Target sequence, a helix-turn-helix domain protein from Gammaproteobacteria: MKSTLTDEQKQNLLIDLLRQHMLGELTQGQLLKYLRKQFLGISQGEFADQVGVSRRSLTDIELDKGSPAQAMINKVFEPFGVKSSLAPIEPHLACYLLVGKTLG

Starting design, a 120-residue nanobody (VHH): QVQLQESGGGLVQPGGSLRLSCTASESISSFFHIGWYRQISGKERELVARILIWYGLTDYSDSVKGRFTITRDNTKNTVYLQMNSLKRGDTAVYYCNALDPRSDRGKFIWGQGTQVTVSS

Predicted structure:
């Protein structure tokens, strides 16, 4: 039971982290850090090598430091099937866009 | 450790077709994704096409949409990349890649690469 839920909890972790970011509860850097540490469970060095960025750049991105190019952000999120995009300033608009008015 | 073996690369004229195969040494049904990246000489490696297994979706780069098709055969632990209407700009080394977040050894799995050359 718990081991089966652990596998589903890991799958749900991915969805939950992405949702928290869309709702403004996680920064972009926090999202990436949790995806790397909690979803993948690998070091910054290993992840940086895999996505083709320097460890320094990865550290800065995870700490929300600097102004990384959008292409750099897309490289580090690409393994998770996501990329940077415009998001509503008000998180509740994102809910309307994804769910629709009839679902409320 | 899971291994990925590519085949099907080669020399082809512009407008021609090739089919790449990537066979995994064990079941692919549990991977987060499996698919193809390429490295054009002098450029960084880029996504071509992949099956996002955990999402139940297929993902293509804009440069190949409508020309390339990725499919899988779980009974053979194999994914195929059908490449039609090839252009000189498709010349690259094509790598099979998988992400297995459950693996204790190397979450990212890469094949050795296969050369595709589009030239007259």
């Amino acid at each position: 039971m718990k081991s089966t839920l652990t596998d589903e909890q890991k799958q749900n972790l991915l969805i939950d982290l992405l949702r928290q970011h869309m709702l403004g509860e996680l920064t972009q850097g926090q999202l990436l850090k949790y995806l790397r540490k909690q979803f993948l469970g690998i070091s910054q060095g290993e992840f940086a090598d895999q996505v083709g960025v320097s460890r320094r750049s990865l550290t800065d991105i995870e700490l929300d430091k600097g102004s990384p190019a959008q292409a750099m952000i897309n490289k580090v999120f690409e393994p998770f099937g996501v990329k940077s995009s415009l998001a509503p300033i008000e998180p509740h608009l994102a809910c309307y866009l994804l769910v629709g008015k009839t679902l409320g | 450790q899971v291994q990925l073996q590519e085949s099907g690369g080669g020399l082809v004229q512009p407008g021609g077709s090739l089919r790449l195969s990537c066979t995994a040494s064990e079941s692919i049904s549990s991977f987060f994704h499996i698919g193809w990246y390429r490295q054009i000489s002098g450029k960084e490696r880029e996504l071509v096409a992949r099956i996002l297994i955990w999402y139940g979706l297929t993902d293509y780069s804009d440069s190949v949409k409508g020309r390339f098709t990725i499919t899988r055969d779980n009974t053979k632990n194999t994914v195929y990349l059908q490449m039609n209407s090839l252009k000189r700009g498709d010349t690259a080394v094509y790598y099979c890649n998988a992400l297995d977040p459950r693996s204790d050894r190397g979450k990212f799995i890469w094949g050795q690469g296969t050369q595709v050359t589009v030239s007259s």

The site on the target is largely helical. It combines a hydrophobic surface, formed by Leu14, Leu18, Phe39, Leu40, Ile42, Phe47, Pro79 and Phe80, with polar and charged residues that include Asp7, Lys10, Gln11, Gln50, Lys75 and Glu78. The starting binder meets it with all three complementarity-determining regions (CDRs) and part of its framework. Residues are numbered sequentially along each chain, without an antibody numbering scheme.

All structures here are models, and the effects on binding are predicted from them rather than measured. Each variant is made from, and compared with, the best design so far, called the incumbent.

## Variant 1: Y55A

Y55A, in CDR2, ranks far worse than the starting design. The binder's Tyr55 lies against target Leu14 and hydrogen-bonds to the backbone of target Phe80. Alanine has neither the ring nor the hydroxyl to do this, and the variant cannot be placed reliably on the target. The loss of this combined hydrophobic and polar anchor is the likely cause.

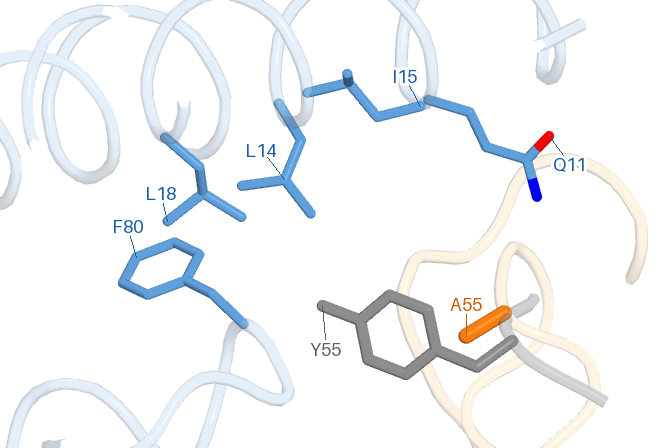
Y55A near target Leu14, Leu18 and Phe80, with the old side chain in gray, the new one in orange and target residues in blue. Only one of the repeated predictions is pictured each time, with dashes for its possible hydrogen bonds; the description keeps to bonds found in a majority of the models.

## Variant 2: F108L

F108L, in CDR3, is predicted to impair binding severely. The binder's Phe108 spans target Leu40, Ile42, Phe47, Gln50 and Pro79. With leucine, no dependable binding geometry emerges. Leucine is still hydrophobic but is smaller and lacks a flat face, which suggests that this patch needs the breadth of an aromatic ring.

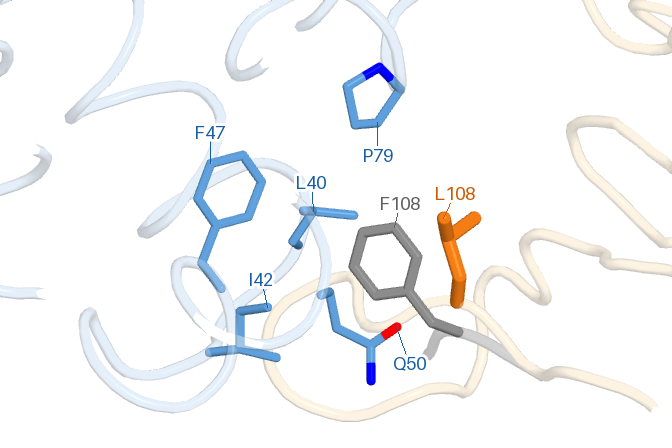
F108L, overlaid on the earlier design's pose, with target Leu40, Ile42, Phe47, Gln50 and Pro79.

## Variant 3: R105P

R105P, also in CDR3, comes out ahead in the prediction. The binder's Arg105 has no consistent partner, whereas proline rests against target Ile42. Next door, binder Gly106 gains a backbone-to-backbone hydrogen bond with target Leu40, while binder Lys107 gives up its hydrogen bond to the Leu40 backbone and its contact with Ile42. Proline restricts the backbone and may favor this rearranged loop. The variant becomes the incumbent.

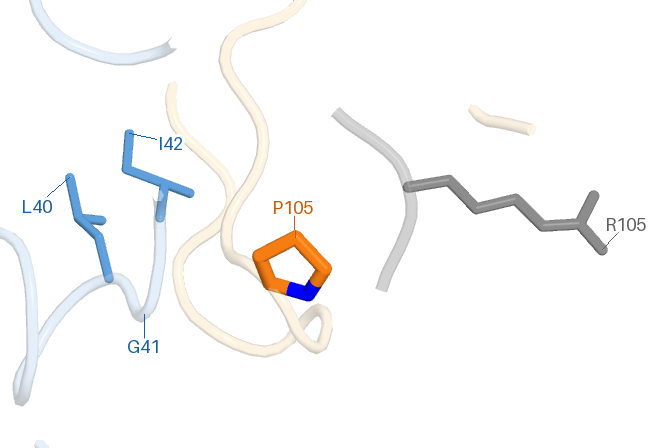
R105P beside target Leu40, Gly41 and Ile42, with the old binder overlaid on the new pose.

## Variant 4: S103G

For S103G, in CDR3, the predicted effect is strongly negative. The binder's Ser103 only grazes target Lys10, yet the glycine variant has no trustworthy docked structure. So slight a contact does not explain the result. Added flexibility may unsettle the loop in this sequence context.

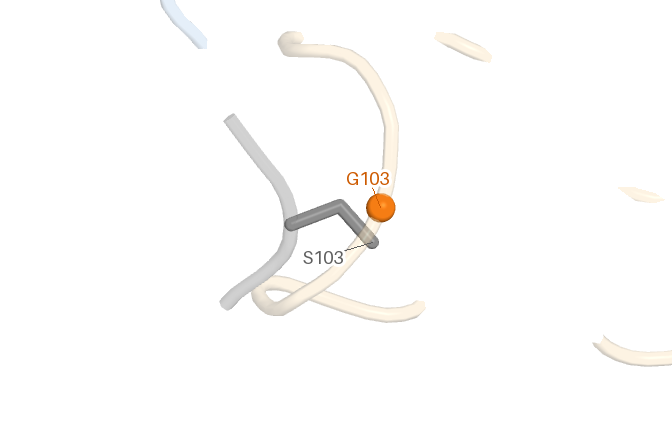
S103G, overlaid on the earlier design's pose, with no target residue near enough to be drawn.

## Variant 5: F32Y

F32Y, in CDR1, falls far behind in the prediction. The binder's Phe32 sits among target Leu14, Phe39 and Phe80, and with tyrosine the placement of the binder becomes uncertain. The mutation adds only a hydroxyl, which may be hard to accommodate in such closely fitted, nonpolar surroundings.

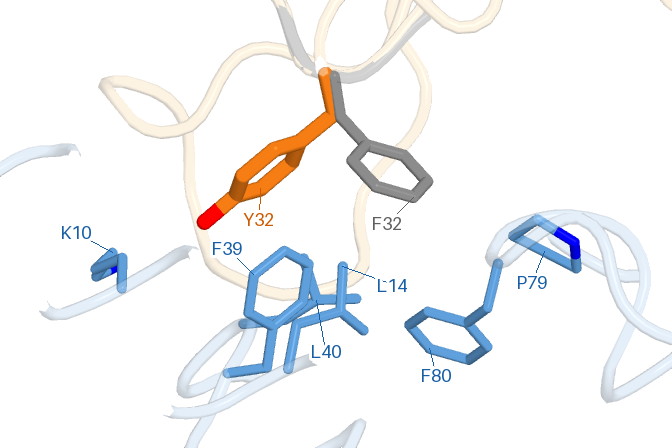
F32Y, overlaid on the earlier design's pose, among target Leu14, Phe39, Pro79 and Phe80.

## Variant 6: R102V

R102V, in CDR3, ranks much worse. The binder's Arg102 lies along target Asp7 and forms a salt bridge with it. Valine is short and uncharged, and the variant yields no reliable complex. The lost charge pair may matter in this incumbent, but valine also branches close to the backbone and could distort the loop; this variant cannot separate the two effects.

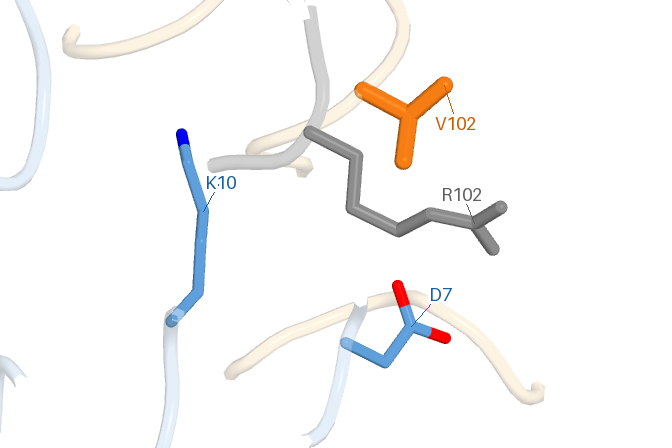
R102V, overlaid on the earlier design's pose, near target Asp7 and Lys10.

## Variant 7: P101V

P101V, in CDR3, is predicted to improve binding. Valine keeps the proline's backbone hydrogen bond to target Lys10 and its contact with target Phe39. Elsewhere, the binder's framework Leu47 comes against target Glu78, while binder Leu99 leaves target Pro79 and binder Pro105 leaves target Ile42.

These exchanges do not clearly account for the gain. Valine may let the loop settle more comfortably while still offering Phe39 a nonpolar surface. The new incumbent carries P101V and R105P.

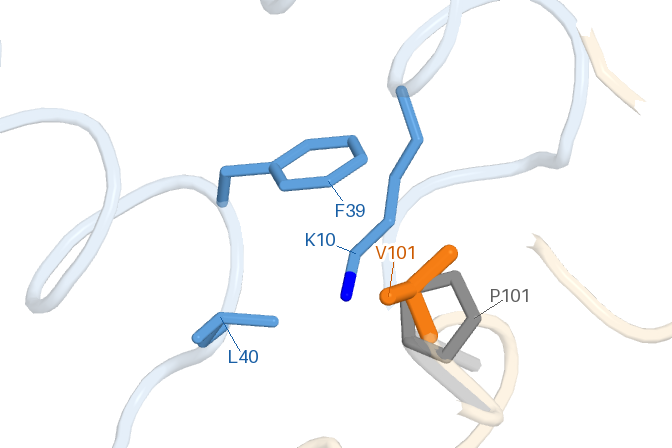
P101V beside target Lys10, Phe39 and Leu40.

## Variant 8: Y55V

The predicted effect of Y55V is large and negative. As with alanine, the modelled complex is unreliable once the binder loses the tyrosine that touches target Leu14 and bonds to the target Phe80 backbone. Valine supplies more hydrophobic bulk than alanine, but probably has too little reach and has no side-chain group to make the hydrogen bond.

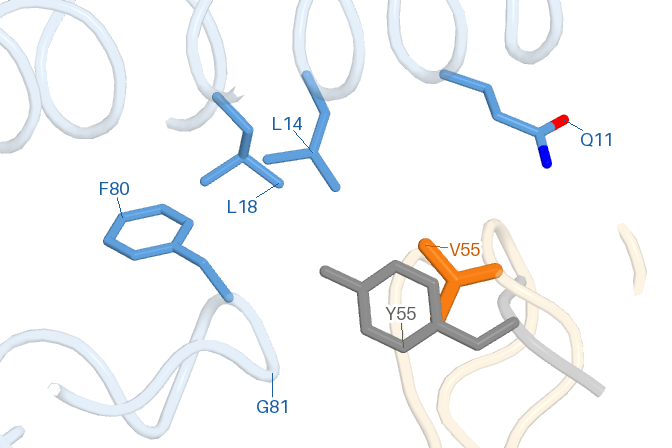
Y55V near target Gln11, Leu14, Leu18, Phe80 and Gly81.

## Variant 9: F32Y

F32Y, now in the presence of Val101, ranks worse than the incumbent. The binder's Tyr32 keeps the contacts with target Leu14, Phe39 and Phe80 and adds a hydrogen bond to the Phe80 backbone. However, binder Tyr55 loses its own bond to that backbone and its contact with Leu14. Binder Pro105 regains target Ile42. The two tyrosines appear to compete in this model, so the new hydrogen bond comes at the expense of an existing one.

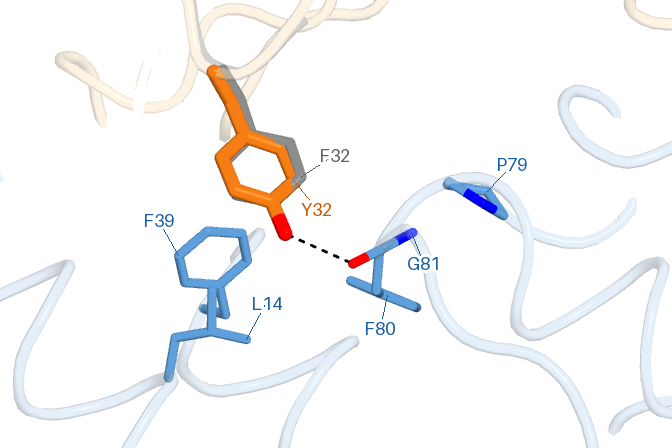
F32Y with target Leu14, Phe39, Pro79, Phe80 and Gly81.

## Variant 10: F32W

F32W comes out far behind in the prediction. Tryptophan still touches target Leu14 and Phe39 but no longer Phe80. Binder His33 loses its hydrogen bond to the target Pro79 backbone, and binder Tyr55 disengages from Leu14 and Phe80. New contacts, from binder Trp54 to target Asp7 and from binder Val101 to target Lys10, do not compensate. The larger ring seems to push its neighbors away from the target.

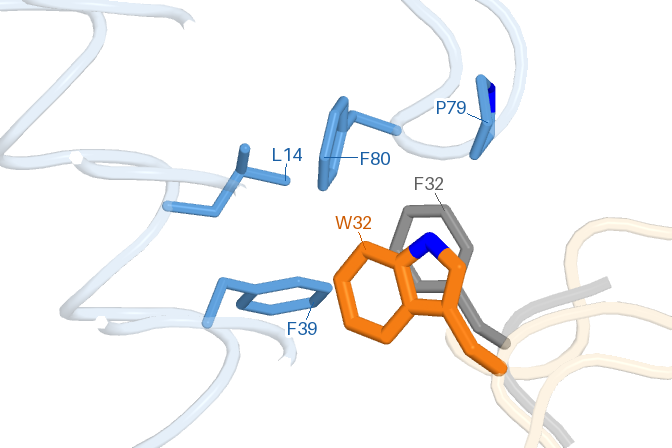
F32W with target Leu14, Phe39, Pro79 and Phe80.

## Variant 11: L52F and Y55I

Together, the CDR2 mutations L52F and Y55I are predicted to impair binding greatly. In the incumbent, Leu52 only brushes target Gly81, while Tyr55 engages target Leu14 and the Phe80 backbone. The double variant has no well-defined position on the target. Losing the tyrosine could be enough, given the alanine and valine results, but the effect of L52F is not isolated.

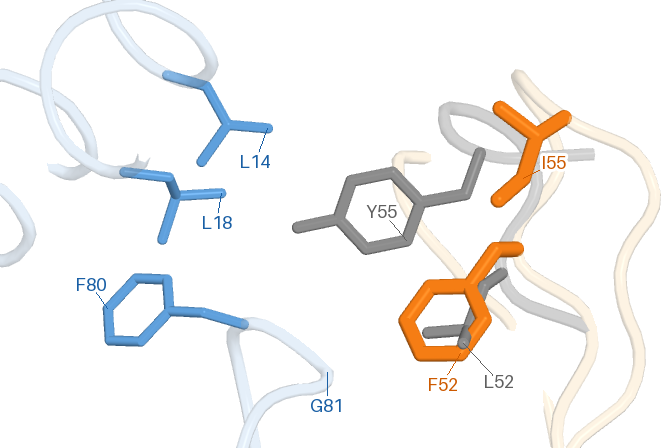
L52F and Y55I, overlaid on the earlier design's pose, near target Leu14, Leu18, Phe80 and Gly81.

## Variant 12: P105R

The reversion P105R ranks about level with the incumbent. The binder's Pro105 now touches target Gly41, and the restored arginine lies against target Ile42 instead. Binder Arg50 regains its salt bridge with target Glu78, and binder Trp54 reaches target Asp7, while binder Arg102 loses its salt bridge to Asp7. The changes seem to cancel, so proline's earlier advantage is not evident once Val101 is present. The incumbent keeps Pro105.

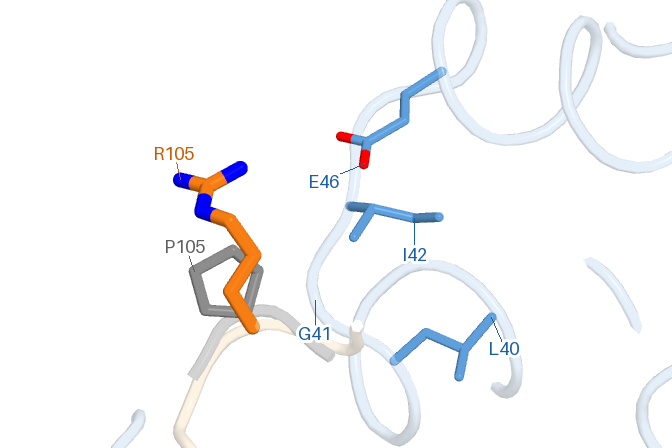
P105R near target Leu40, Gly41, Ile42 and Glu46.

## Variant 13: S103G and G106A

The predicted effect of S103G combined with G106A is positive. Where binder Ser103 only skims target Lys10, Gly103 makes a backbone hydrogen bond to it. Binder Ala106 retains the backbone-to-backbone bond with target Leu40 and adds nonpolar contact with that residue. Binder Trp54 gains target Asp7, and binder Arg102 loses its salt bridge there.

Glycine may let CDR3 turn toward Lys10 while alanine steadies it against Leu40. Neither mutation can be credited alone, and S103G by itself ranks far worse in variant 4, which has both Pro101 and Gly106. The pair joins P101V and R105P in the new incumbent.

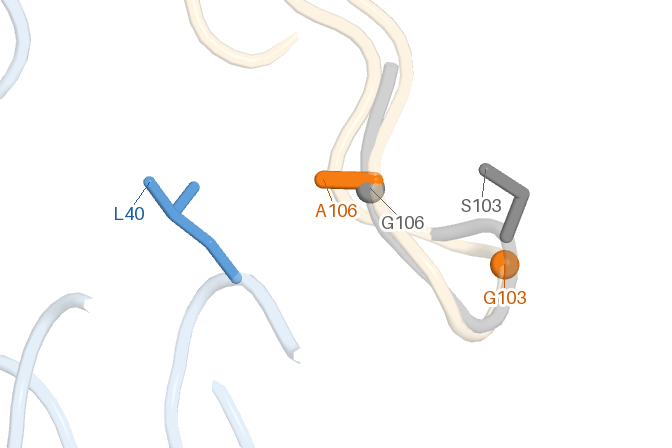
S103G and G106A with target Leu40.

## Variant 14: F32Y and K107R

F32Y with K107R comes out behind in the prediction. The binder's Tyr32 touches target Leu14 and Phe39 and hydrogen-bonds to the Phe80 backbone, but loses the nonpolar contact with Phe80. Binder Tyr55 again lets go of Leu14 and Phe80. At CDR3 position 107, neither lysine nor arginine engages the target consistently. The pattern resembles variant 9 and points toward F32Y, although K107R is not tested separately.

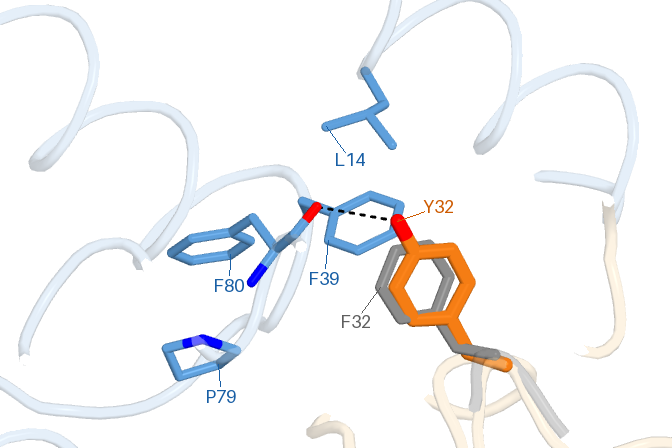
F32Y, from the variant that also carries K107R, with target Leu14, Phe39, Pro79 and Phe80.

## Variant 15: A106V

A106V is predicted to impair binding. Valine still touches target Leu40, but the backbone-to-backbone hydrogen bond disappears, as does the bond from binder Gly103 to target Lys10. Binder Phe108 shifts away from target Leu40 and Pro79 toward Ile42. A branched side chain is probably too bulky where the two backbones approach closely, a space that accepts both glycine and alanine.

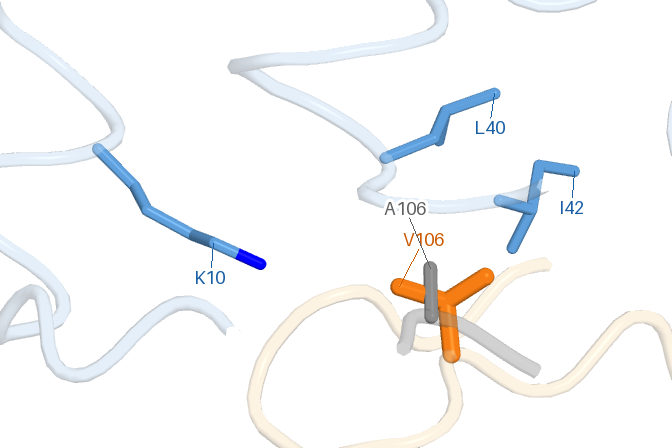
A106V with target Lys10, Leu40 and Ile42.

## Variant 16: F32Y

F32Y alone, on the incumbent with Gly103 and Ala106, ranks worse. Tyrosine contacts target Leu14 and Phe39, trading nonpolar contact with Phe80 for a hydrogen bond to its backbone. Binder Tyr55 once more loses both target residues. Binder Arg102 also leaves target Asp7, while binder Val101 gains contact with target Lys10. F32Y is thus sufficient for a setback like that of variant 14.

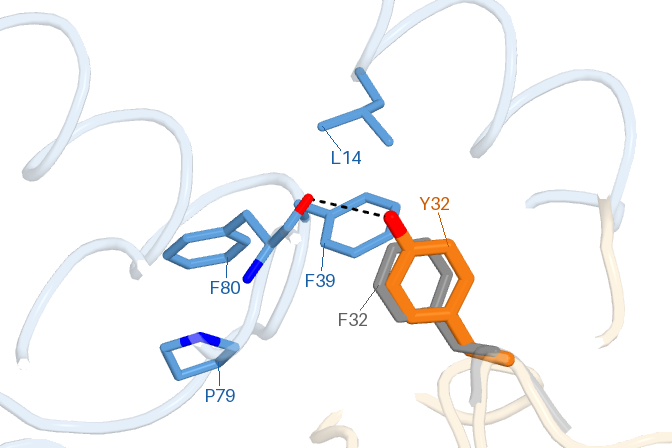
F32Y among target Leu14, Phe39, Pro79 and Phe80.

## Variant 17: F32Y and L57A

For F32Y paired with L57A, the predicted effect is negative. The binder's Tyr32 keeps target Leu14, Phe39 and Phe80 and bonds to the Phe80 backbone. CDR2 position 57 has no lasting target contact as either leucine or alanine. Binder Arg50 and Leu99 gain contact with target Glu78 and Pro79, respectively, and binder Arg102 leaves target Asp7.

Tyr55 keeps its contacts this time, so its displacement cannot explain every result with Tyr32. Burying a hydroxyl may carry a cost of its own, though the contribution of L57A is unknown.

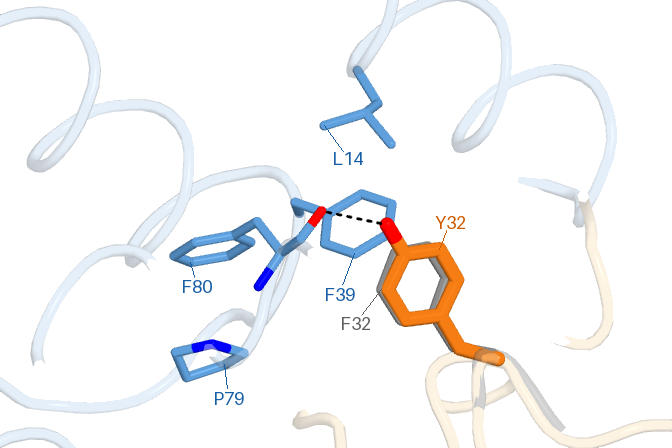
F32Y, from the variant that also carries L57A, with target Leu14, Phe39, Pro79 and Phe80.

## Variant 18: R102S

R102S leaves predicted binding essentially unchanged. In this incumbent, the binder's Arg102 rests against target Asp7 without a salt bridge, and serine makes only glancing contact with target Asp7 and Lys10. Arginine therefore seems dispensable here. The contrast with R102V could reflect the different CDR3 sequence or a poorer tolerance of valine. The incumbent is retained.

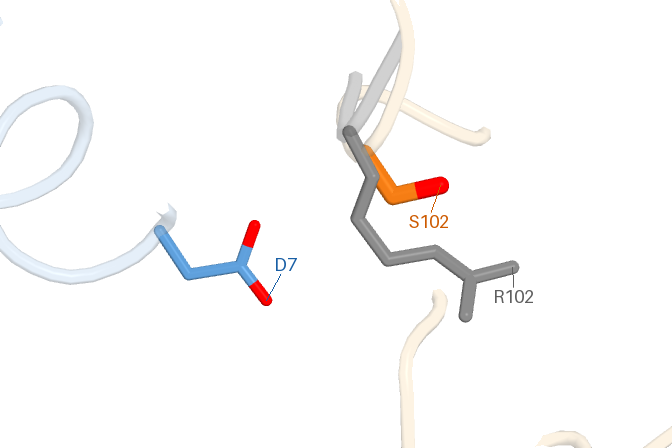
R102S near target Asp7.

## The final design

The best design overall is variant 13, which carries P101V, S103G, R105P and G106A, all in CDR3. It ranks far better than the starting design, and its interface is modelled with confidence.

Final sequence: QVQLQESGGGLVQPGGSLRLSCTASESISSFFHIGWYRQISGKERELVARILIWYGLTDYSDSVKGRFTITRDNTKNTVYLQMNSLKRGDTAVYYCNALDVRGDPAKFIWGQGTQVTVSS

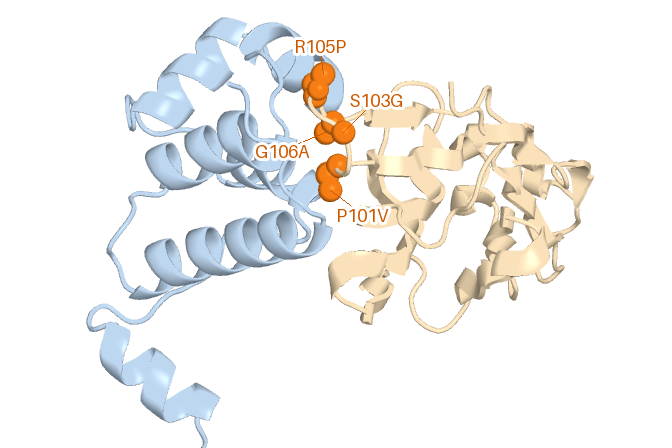
The whole final complex, with the target in pale blue, the binder in pale orange and the side chains that differ from the start as orange spheres.

## What the target wants

The predictions favor three aromatic anchors on the binder: phenylalanine at 32 against target Leu14, Phe39 and Phe80; tyrosine at 55, touching Leu14 and bonding to the Phe80 backbone; and phenylalanine at 108 over target Leu40, Gln50 and Pro79. They disfavor tyrosine or tryptophan at 32, aliphatic residues at 55 and leucine at 108.

In CDR3, they favor a loop that brings its backbone close to the target. Binder Val101 and Gly103 hydrogen-bond through their backbones to target Lys10, with Val101 also covering Phe39, and the small Ala106 pairs with the target Leu40 backbone. Gly103 is supported only together with Val101 and Ala106. Position 105 accepts proline or arginine once Val101 is present, and position 102 accepts arginine or serine in the final loop. Valine is best avoided at 106, and at 102 on the evidence of an earlier loop.

The remaining contacts are modelled but not probed by mutation. Binder Tyr37, Leu47 and Arg50 surround target Glu78, and binder Glu44 and Asp104 form salt bridges with target Lys75 and Lys2. Binder His33 and Trp110 hydrogen-bond to the target's Pro79 backbone and Gln50, respectively. Binder Trp54 lies across target Asp7, Lys10, Gln11 and Phe39, and binder Leu99 touches target Leu40. Overall, the predictions favor keeping this rim and the aromatic anchors intact while refining the shape of CDR3 with small side chains.